The target is RNA polymerase sigma-70 factor (ECF subfamily) from Rikenellaceae, possibly a single domain of it.

Target sequence: MLADNELVERVAKGSDASFAILHNRYRKKVLGYICMFIRRQDVAEDIAQDVFVKAYRSLVEGAYHDSGKFVPWLMRIARNMVIDYYRKDLPISIEENSAIEVKLRGMSTDDSPEKAIIRKQQDRCLRMLVDELPKEQREVVILRYYIGLSFKEIADFTDVSVNTALGRMRYAIINLKKRANVLERF

Starting nanobody, numbered sequentially along the chain: EVQLQASGGGLVQAGGSLRLSCAASGRTSSDDPMAWFRQAPGKEREFVTAINTEIDFTSYTDSVKGRFTISRDNAKNTVYLEMNSLKPEDTAVYYCATGDALGFLSLLFGVGYNYWGQGTQVTVSS

In silico complex, binder last:
Amino acid sequence: MLADNELVERVAKGSDASFAILHNRYRKKVLGYICMFIRRQDVAEDIAQDVFVKAYRSLVEGAYHDSGKFVPWLMRIARNMVIDYYRKDLPISIEENSAIEVKLRGMSTDDSPEKAIIRKQQDRCLRMLVDELPKEQREVVILRYYIGLSFKEIADFTDVSVNTALGRMRYAIINLKKRANVLERF
Amino acid sequence: EVQLQASGGGLVQAGGSLRLSCAASGRTSSDDPMAWFRQAPGKEREFVTAINTEIDFTSYTDSVKGRFTISRDNAKNTVYLEMNSLKPEDTAVYYCATGDALGFLSLLFGVGYNYWGQGTQVTVSS
């Protein structure tokens, strides 16, 4: 398995096959990030395609300069396109998500089909709560736990101090706990 | 791969104090949450408290707020539970648990802890 930086160098030298490897490696991660902000699957898929088109052009035109930091760089392109999407003044808000009716049931985390279904429901409930967070809190949760950036990388990515990124995470957890307690009352 | 050893339980009079310890060995990280659960006789296991040291965050169930304090010693890879003003209803087997970083977010739903220590008995007499 070739490292990202080697593939990037080959793309810059004209290897379209190397870009296909990078695309296959990261397409699901990029789409997953966009889907945390954009609910319409068709729109999210279009934005993901545009992310890779821009990444390809940037690599072949020599605009990529951070060897060994391909994933953070790729996710920055994705973030900018999500931000651009929201700046287009979207239509009036949609009805509340009916998935709030789903209740979680405690089970061990084995590989059984029944436990896999319960884990999927728990993950969906958490994603719904994360989606209701303020923008900066939602972003830090996604970057830390779904993308896997360190808090130092998050701080650099979002142009804030590490302490600010940590604070956003702490307030995100407080908000998630408050909302989870409201759901448990039902 | 992660092993948790809970200790420090015992018999104490109501109003008394105990300090529980949970030593972790194997692969652990400050990113991973550590939690205490308890199970009273004839009852289901319940969440007591959790700590995530990376973000300096603690959470407590309402019945122990102000009486219990969770803390960590990163050098010893050990989490502590300071229990003060103990009541007979605190009588239970106390378990420590841990999971991956996503497991901390799942603690809001009472799930996601993959590694459990053996329990330590706390008995509070009237």

All structures and binding changes here are computed by a model, not measured.

## Candidate 1

The binder's Ile55 in CDR2 and Leu108 in CDR3 have no assignable contacts, since the starting design has no reliable pose. Should we expect I55L/L108K to alter binding? Yes, the prediction worsens, and the start remains the incumbent. With neither design placed confidently, contacts cannot say why.

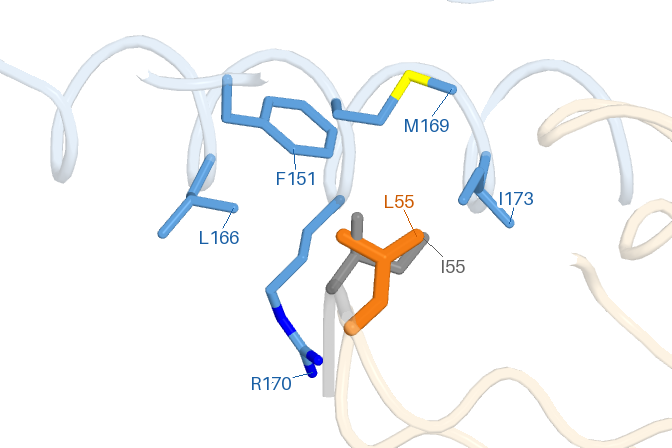
I55L near the target's Phe151, Leu166 and Arg170, with old side chains gray, new ones orange and target residues blue. Each close-up shows one of several predicted models, with close polar atoms joined by dashes; the description keeps to bonds found in a majority of the models.

## Candidate 2

Ala101 and Phe109, both in the binder's CDR3, likewise have no known partners. Should we prioritize A101R/F109V? Yes, predicted binding rises, and this becomes the incumbent. A pose emerges, with Arg101 against the target's Gly148 and Val109 against its Leu176 and Lys177. Valine may fit where phenylalanine is too bulky, though either change could be responsible.

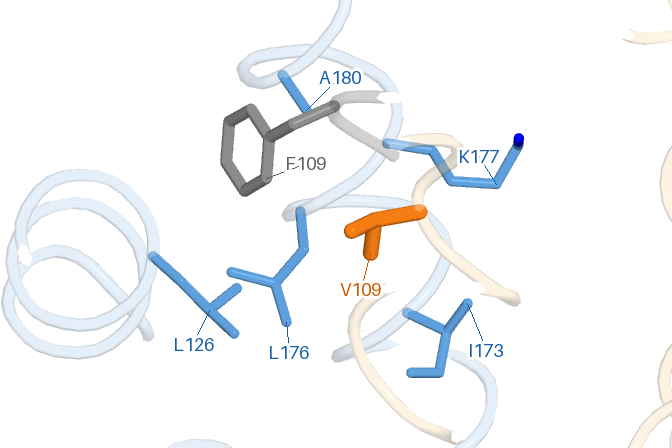
F109V near the target's Leu176 and Lys177, with the old binder laid onto the new pose.

## Candidate 3

Does R101S/V109L, replacing those same residues on the target's Gly148, Leu176 and Lys177, make a stronger partner? No, a weaker one is predicted, and the pose becomes uncertain. Serine may lack the reach, or leucine may crowd the helix.

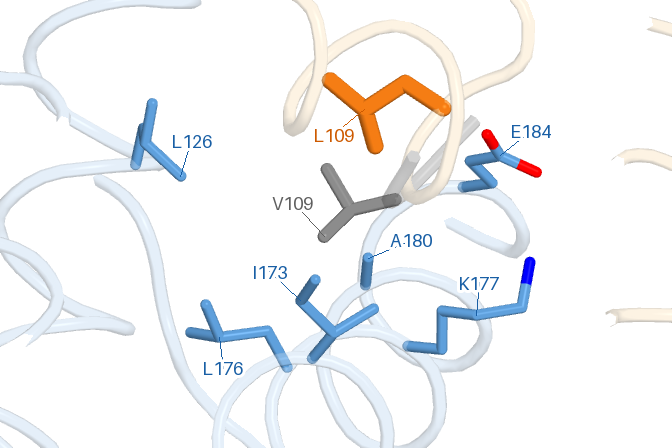
V109L near the target's Leu176, Lys177 and Ala180.

## Candidate 4

In CDR2, Asn52 has no steady partner and Asp56 grazes the target's Arg170, while CDR3's Leu108 rests on its Ile173. Would N52F/D56G/L108F change binding? Yes, the prediction improves greatly, and all three changes carry forward.

The pose shifts. Both new phenylalanines meet Ile173, Phe108 also packs against Lys177 and makes a backbone hydrogen bond to it, and Gly56 still brushes Arg170. The binder's Phe47, Phe57 and Leu102 gain contacts with Lys177, Arg170 and Tyr145 respectively, while its Phe104 leaves Tyr145. Burying the exposed Ile173 under two rings plausibly helps, although no single change is isolated.

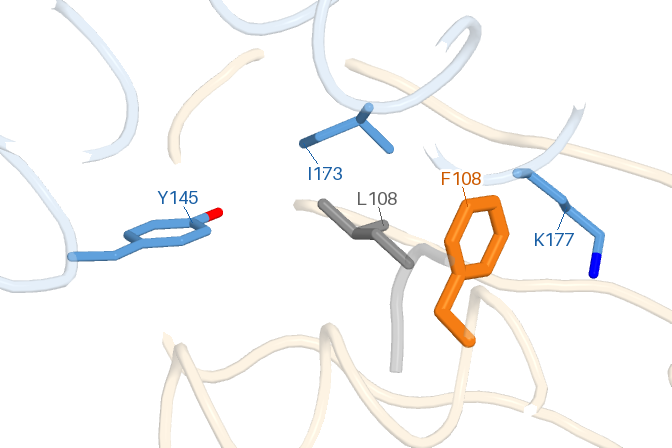
L108F beside the target's Tyr145, Ile173 and Lys177.

## Candidate 5

The binder's Asp32 in CDR1 has no steady contact, Phe52 covers the target's Ile173, and Val109 meets its Leu176 and Lys177. Is D32E/F52I/V109L worth making? No, predicted binding falls sharply and no dependable pose remains. Leu109 has now appeared in two setbacks, suggesting limited room, but losing the ring at 52 could matter as much.

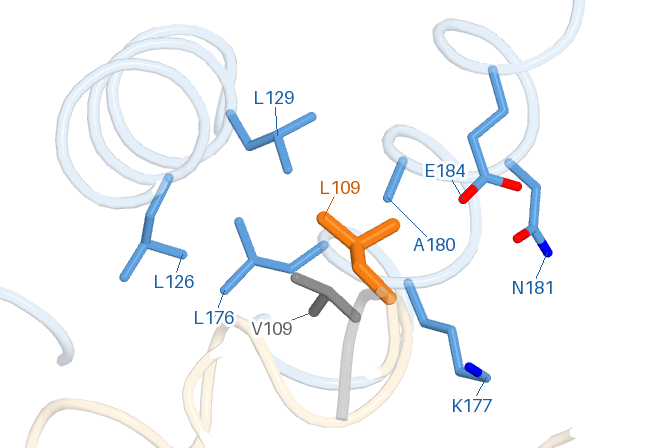
V109L near the target's Leu176, Lys177 and Ala180, laid onto the earlier pose.

## Candidate 6

The binder's Ile55 nestles among the target's Phe151, Leu166, Met169 and Arg170, with a backbone hydrogen bond to the last. Leu102 lies on Tyr145 and Tyr146, Phe108 on Ile173 and Lys177, and Gly112 skims Gln122. Does I55V/L102I/F108Y/G112W give a stronger partner? No, a far weaker one is modelled, without a credible pose. Three closely packed side chains change shape or polarity while tryptophan adds bulk, so the cause is unclear.

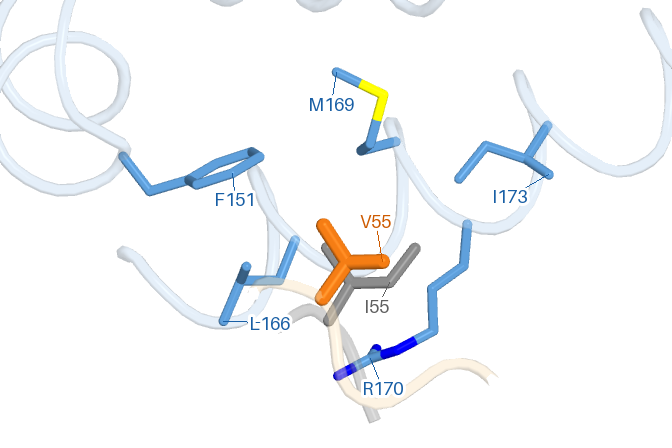
I55V among the target's Phe151, Leu166, Met169 and Arg170.

## Candidate 7

Should I55Q/Y113G leave binding intact, given that Ile55 fills that hydrophobic patch and CDR3's Tyr113 only brushes the target's Gln122? No, the prediction is much worse, and the binder cannot be placed reliably. A polar amide probably suits the patch poorly, and glycine may loosen CDR3.

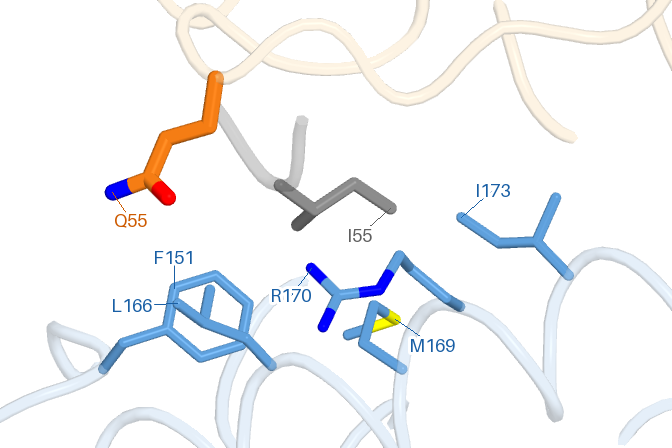
I55Q near the target's Phe151, Leu166 and Met169, laid onto the earlier pose.

## Candidate 8

Val109 sits against the target's Leu176 and Lys177, with Gly112 just reaching its Gln122. Does V109A/G112T deserve priority? No, computed binding drops steeply, leaving the pose unresolved. Alanine may underfill the space valine occupies, or branched threonine may distort the loop.

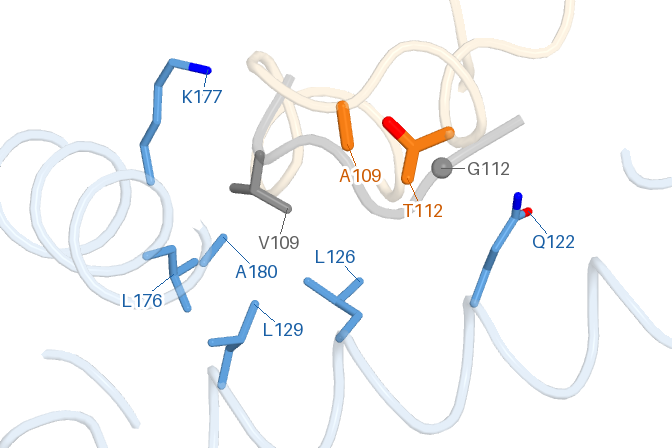
V109A/G112T near the target's Gln122, Leu176 and Lys177, laid onto the earlier pose.

## Candidate 9

The binder's Arg101 now lies against the target's Tyr145 and Arg144, despite the latter's like charge. Ile55 holds the Phe151 patch, Phe108 covers Ile173 and Lys177, and Gly112 skirts Gln122. Is I55L/R101D/F108I/G112R a stronger partner? No, it is predicted to be far weaker, with no trustworthy pose. Aspartate could in principle pair with Arg144, but any such benefit seems outweighed, perhaps by disturbed packing at 55 and 108.

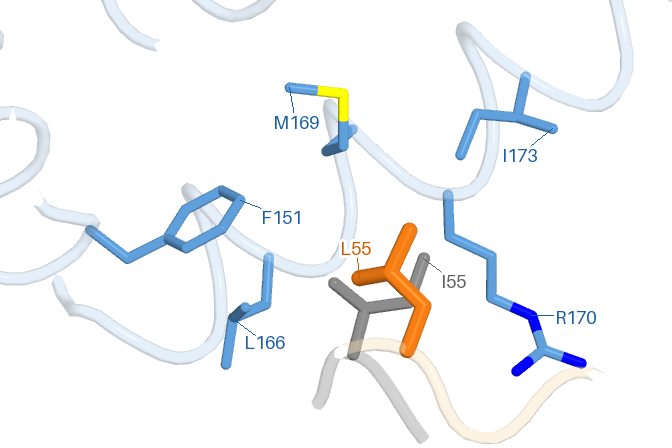
I55L among the target's Phe151, Leu166, Met169 and Arg170.

## Candidate 10

In CDR3, Asp100 has no steady partner and Ser106 lightly touches the target's Leu126. Should we expect D100E/S106L to make a difference? Yes, predicted binding is much poorer and the pose dissolves. Such sparse contacts do not explain the loss, which may involve the loop's shape.

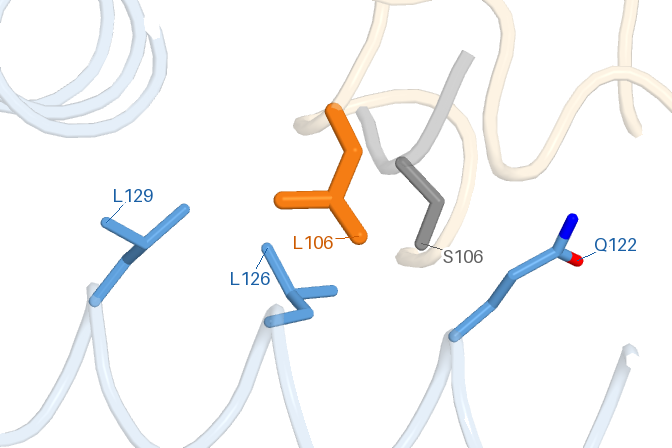
S106L near the target's Gln122, Leu126 and Leu129, laid onto the earlier pose.

## Candidate 11

Within CDR3, Gly99 has no regular contact, Arg101 lies on the target's Arg144 and Tyr145, Val111 on its Cys125 and Leu126, and Tyr113 grazes its Gln122. Should G99A/R101P/V111R/Y113D go to the front of the queue? No, modelled binding falls a long way.

In a shifted pose, Pro101 hardly reaches the old partners, Arg111 only brushes Gln122, and Ala99 and Asp113 hold nothing steadily. The binder's Phe104 gains Val141 and Tyr145, but Val109 loses Leu176 and Lys177, and Phe108 loses its hydrogen bond. Lost hydrophobic packing probably contributes.

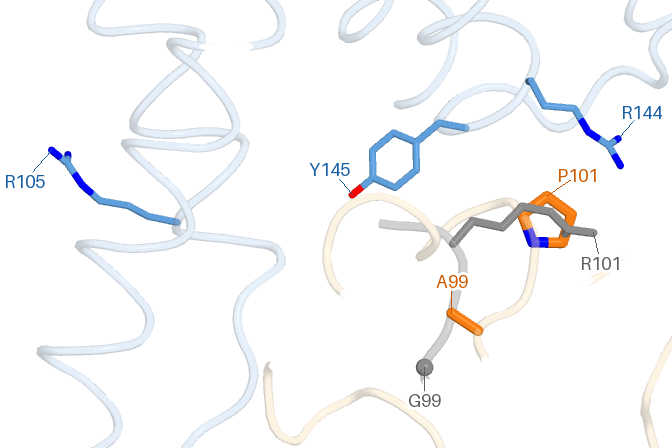
R101P/G99A with the target's Arg105, Arg144 and Tyr145.

## Candidate 12

In CDR2, Thr53 has no steady contact and Phe57 covers the target's Arg170, Ile173 and Ile174. In CDR3, Ser106 grazes Leu126 and Val111 meets Cys125 and Leu126. Does T53P/F57L/S106R/V111L offer a stronger partner? Yes, according to the prediction, and it becomes the incumbent.

Arg106 forms a salt bridge with the target's Asp123 and lies along Gln122 and the like-charged Arg119. Leu111 keeps valine's partners and adds a backbone hydrogen bond to Gln122. Leu57 retains both isoleucines, Pro53 stays clear of the target, and Val109 lets go of Lys177. The new polar links plausibly secure CDR3, though the four changes share the credit.

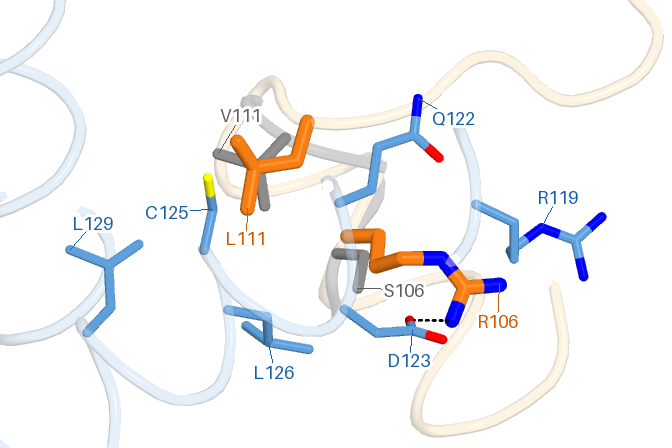
V111L/S106R beside the target's Arg119, Gln122, Asp123, Cys125 and Leu126.

## Candidate 13

Ile55 still occupies the target's Phe151 patch, and Leu111 engages its Gln122, Cys125 and Leu126. Would I55P/L111I preserve binding? No, the prediction declines. Pro55 has no steady contact, and Ile111 packs against all three partners without the hydrogen bond. Among other adjustments, the binder's Glu54 reaches Leu166 and Gly56 bonds to Arg170, but Leu57 leaves Ile174 and Leu105 leaves Leu176. Vacating the patch is a likely cost.

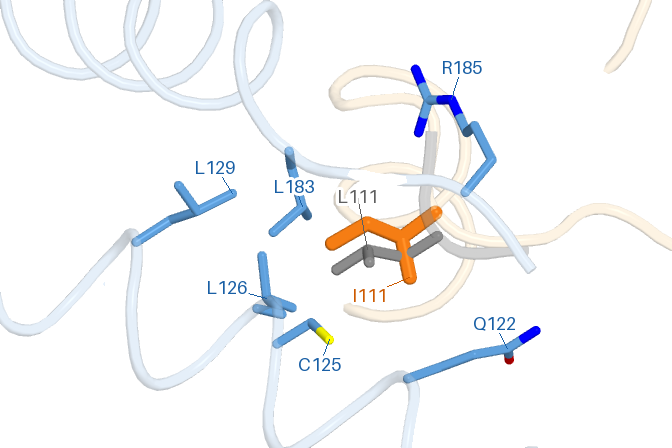
L111I beside the target's Gln122, Cys125 and Leu126.

## Candidate 14

CDR3's Leu105 sits among the target's Leu126, Tyr145 and Leu176, while Arg106 pairs with its Asp123. Should we favor L105F/R106P? No, predicted binding drops heavily, with no convincing pose. Phenylalanine may overfill an enclosed site, while proline removes the charge and constrains the backbone.

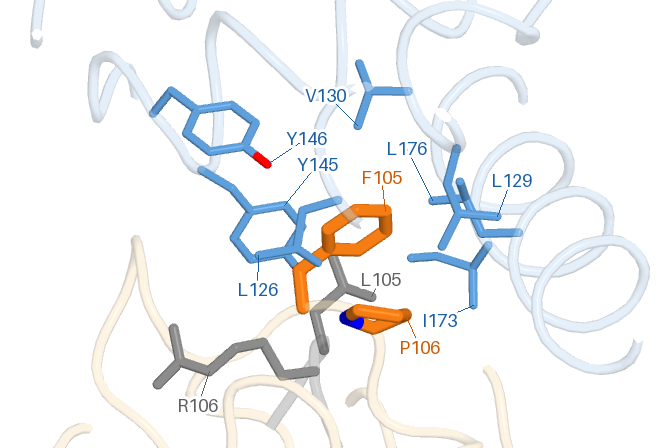
L105F/R106P near the target's Leu126, Tyr145 and Leu176.

## Candidate 15

CDR2's Thr58 has no steady partner, Arg101 rests on the target's Tyr145 near Arg144, Phe108 holds Ile173 and Lys177, and Gly112 skims Gln122. Does T58I/R101L/F108L/G112A bind more strongly? No, it is computed to be weaker.

Leu101 packs against Arg144 and Tyr145, while Ile58 and Ala112 add no contacts. Leu108 keeps both partners but lacks the hydrogen bond. The binder's Leu111 gains packing with Gln122, and Leu57 loses Ile174. A looser hold around 108 may outweigh any relief from charge repulsion at 101.

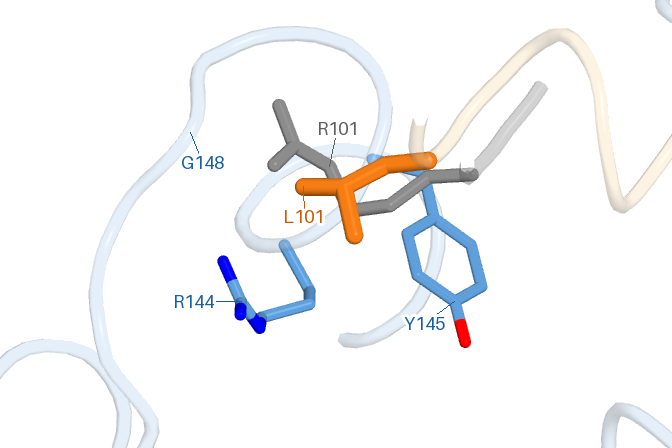
R101L beside the target's Arg144, Tyr145 and Gly148.

## Candidate 16

Arg106 bridges to the target's Asp123, and Leu111 covers its Cys125 and Leu126. Should we expect R106L/L111R to change binding? Yes, for the worse in the model.

The pose shifts, Leu106 moves onto the target's Leu126 and Leu183, and Arg111 keeps only the backbone bond to Gln122. The binder's Ser59 gains a hydrogen bond to Lys177 as Phe108 loses one, Phe104 reaches Tyr145, and Val109 leaves Leu129. The exchange appears to put charge where hydrophobic packing is needed while sacrificing the salt bridge.

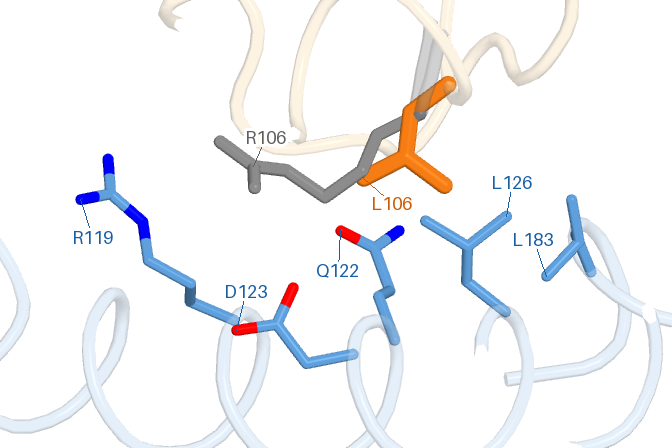
R106L with the target's Arg119, Asp123, Leu126 and Leu183.

## Candidate 17

Phe52 and Phe108 both lie on the target's Ile173, and Phe108 also holds its Lys177. Is F52E/F108R one to prioritize? No, expected binding falls drastically and the placement becomes unreliable. Charged groups are probably costly to bury against isoleucine, and Lys177 may repel the arginine.

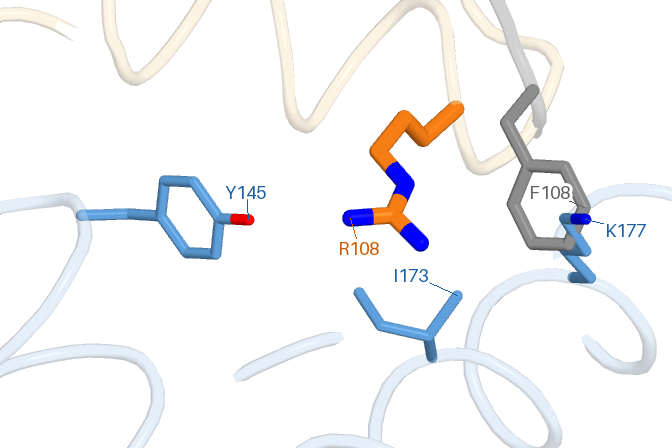
F108R near the target's Tyr145, Ile173 and Lys177.

## Candidate 18

CDR2's Glu54 forms a salt bridge with the target's Arg144 and touches its Phe151, while Ser59 grazes Lys177. Leu102 lies on Tyr145 and Tyr146, and Phe108 on Ile173 and Lys177. Does E54L/S59H/L102F/F108H yield a stronger partner? No, a much weaker one is predicted, lacking a settled pose. Removing the acid and making the ring at 108 more polar are both plausible causes.

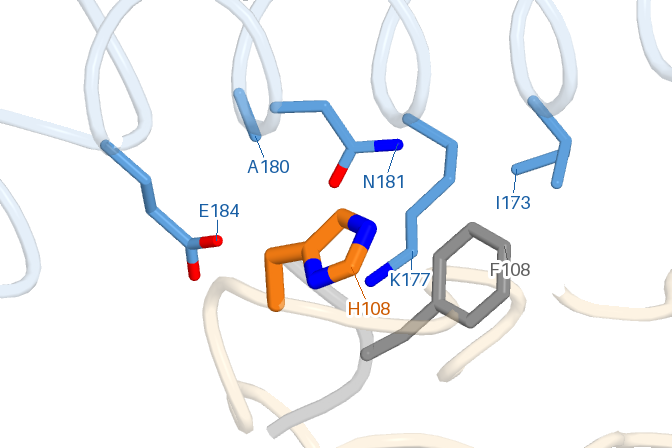
F108H near the target's Ile173 and Lys177, laid onto the earlier pose.

## What the target wants

Candidate 12 is the best overall, predicted to bind far better than the start, with a moderately confident interface. It carries N52F/T53P/D56G/F57L/A101R/S106R/L108F/F109V/V111L.

Final sequence: EVQLQASGGGLVQAGGSLRLSCAASGRTSSDDPMAWFRQAPGKEREFVTAIFPEIGLTSYTDSVKGRFTISRDNAKNTVYLEMNSLKPEDTAVYYCATGDRLGFLRLFVGLGYNYWGQGTQVTVSS

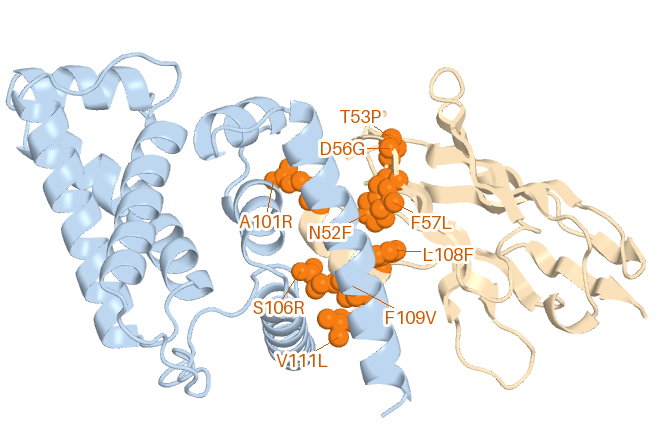
The final complex, with the target pale blue, the binder pale orange and side chains that differ from the start as orange spheres.

The predictions favor hydrophobic side chains fitted closely to the target's helices. The binder's Phe52, Leu57 and Phe108 surround the target's Ile173, with framework Phe47 against Lys177. Ile55 fills the patch formed by Phe151, Leu166 and Met169. In CDR3, Leu102 covers the target's Tyr145 and Tyr146, Leu105 lies between Leu126, Tyr145 and Leu176, compact Val109 meets Leu129, Leu176 and Ala180, and Leu111 covers Cys125 and Leu126.

They also favor matched charges alongside this core, with the binder's Glu54 facing Arg144 and its Arg106 facing Asp123. Arg101 is tolerated on the target's Tyr145 despite the nearby positive charge.

Every candidate changes several residues, so the cautions are inferences. The predictions discourage polar or charged side chains at binder positions 52, 55, 108 and 111, resizing Val109, enlarging Leu105 or Gly112, and even conservative replacements for Ile55 and Phe108.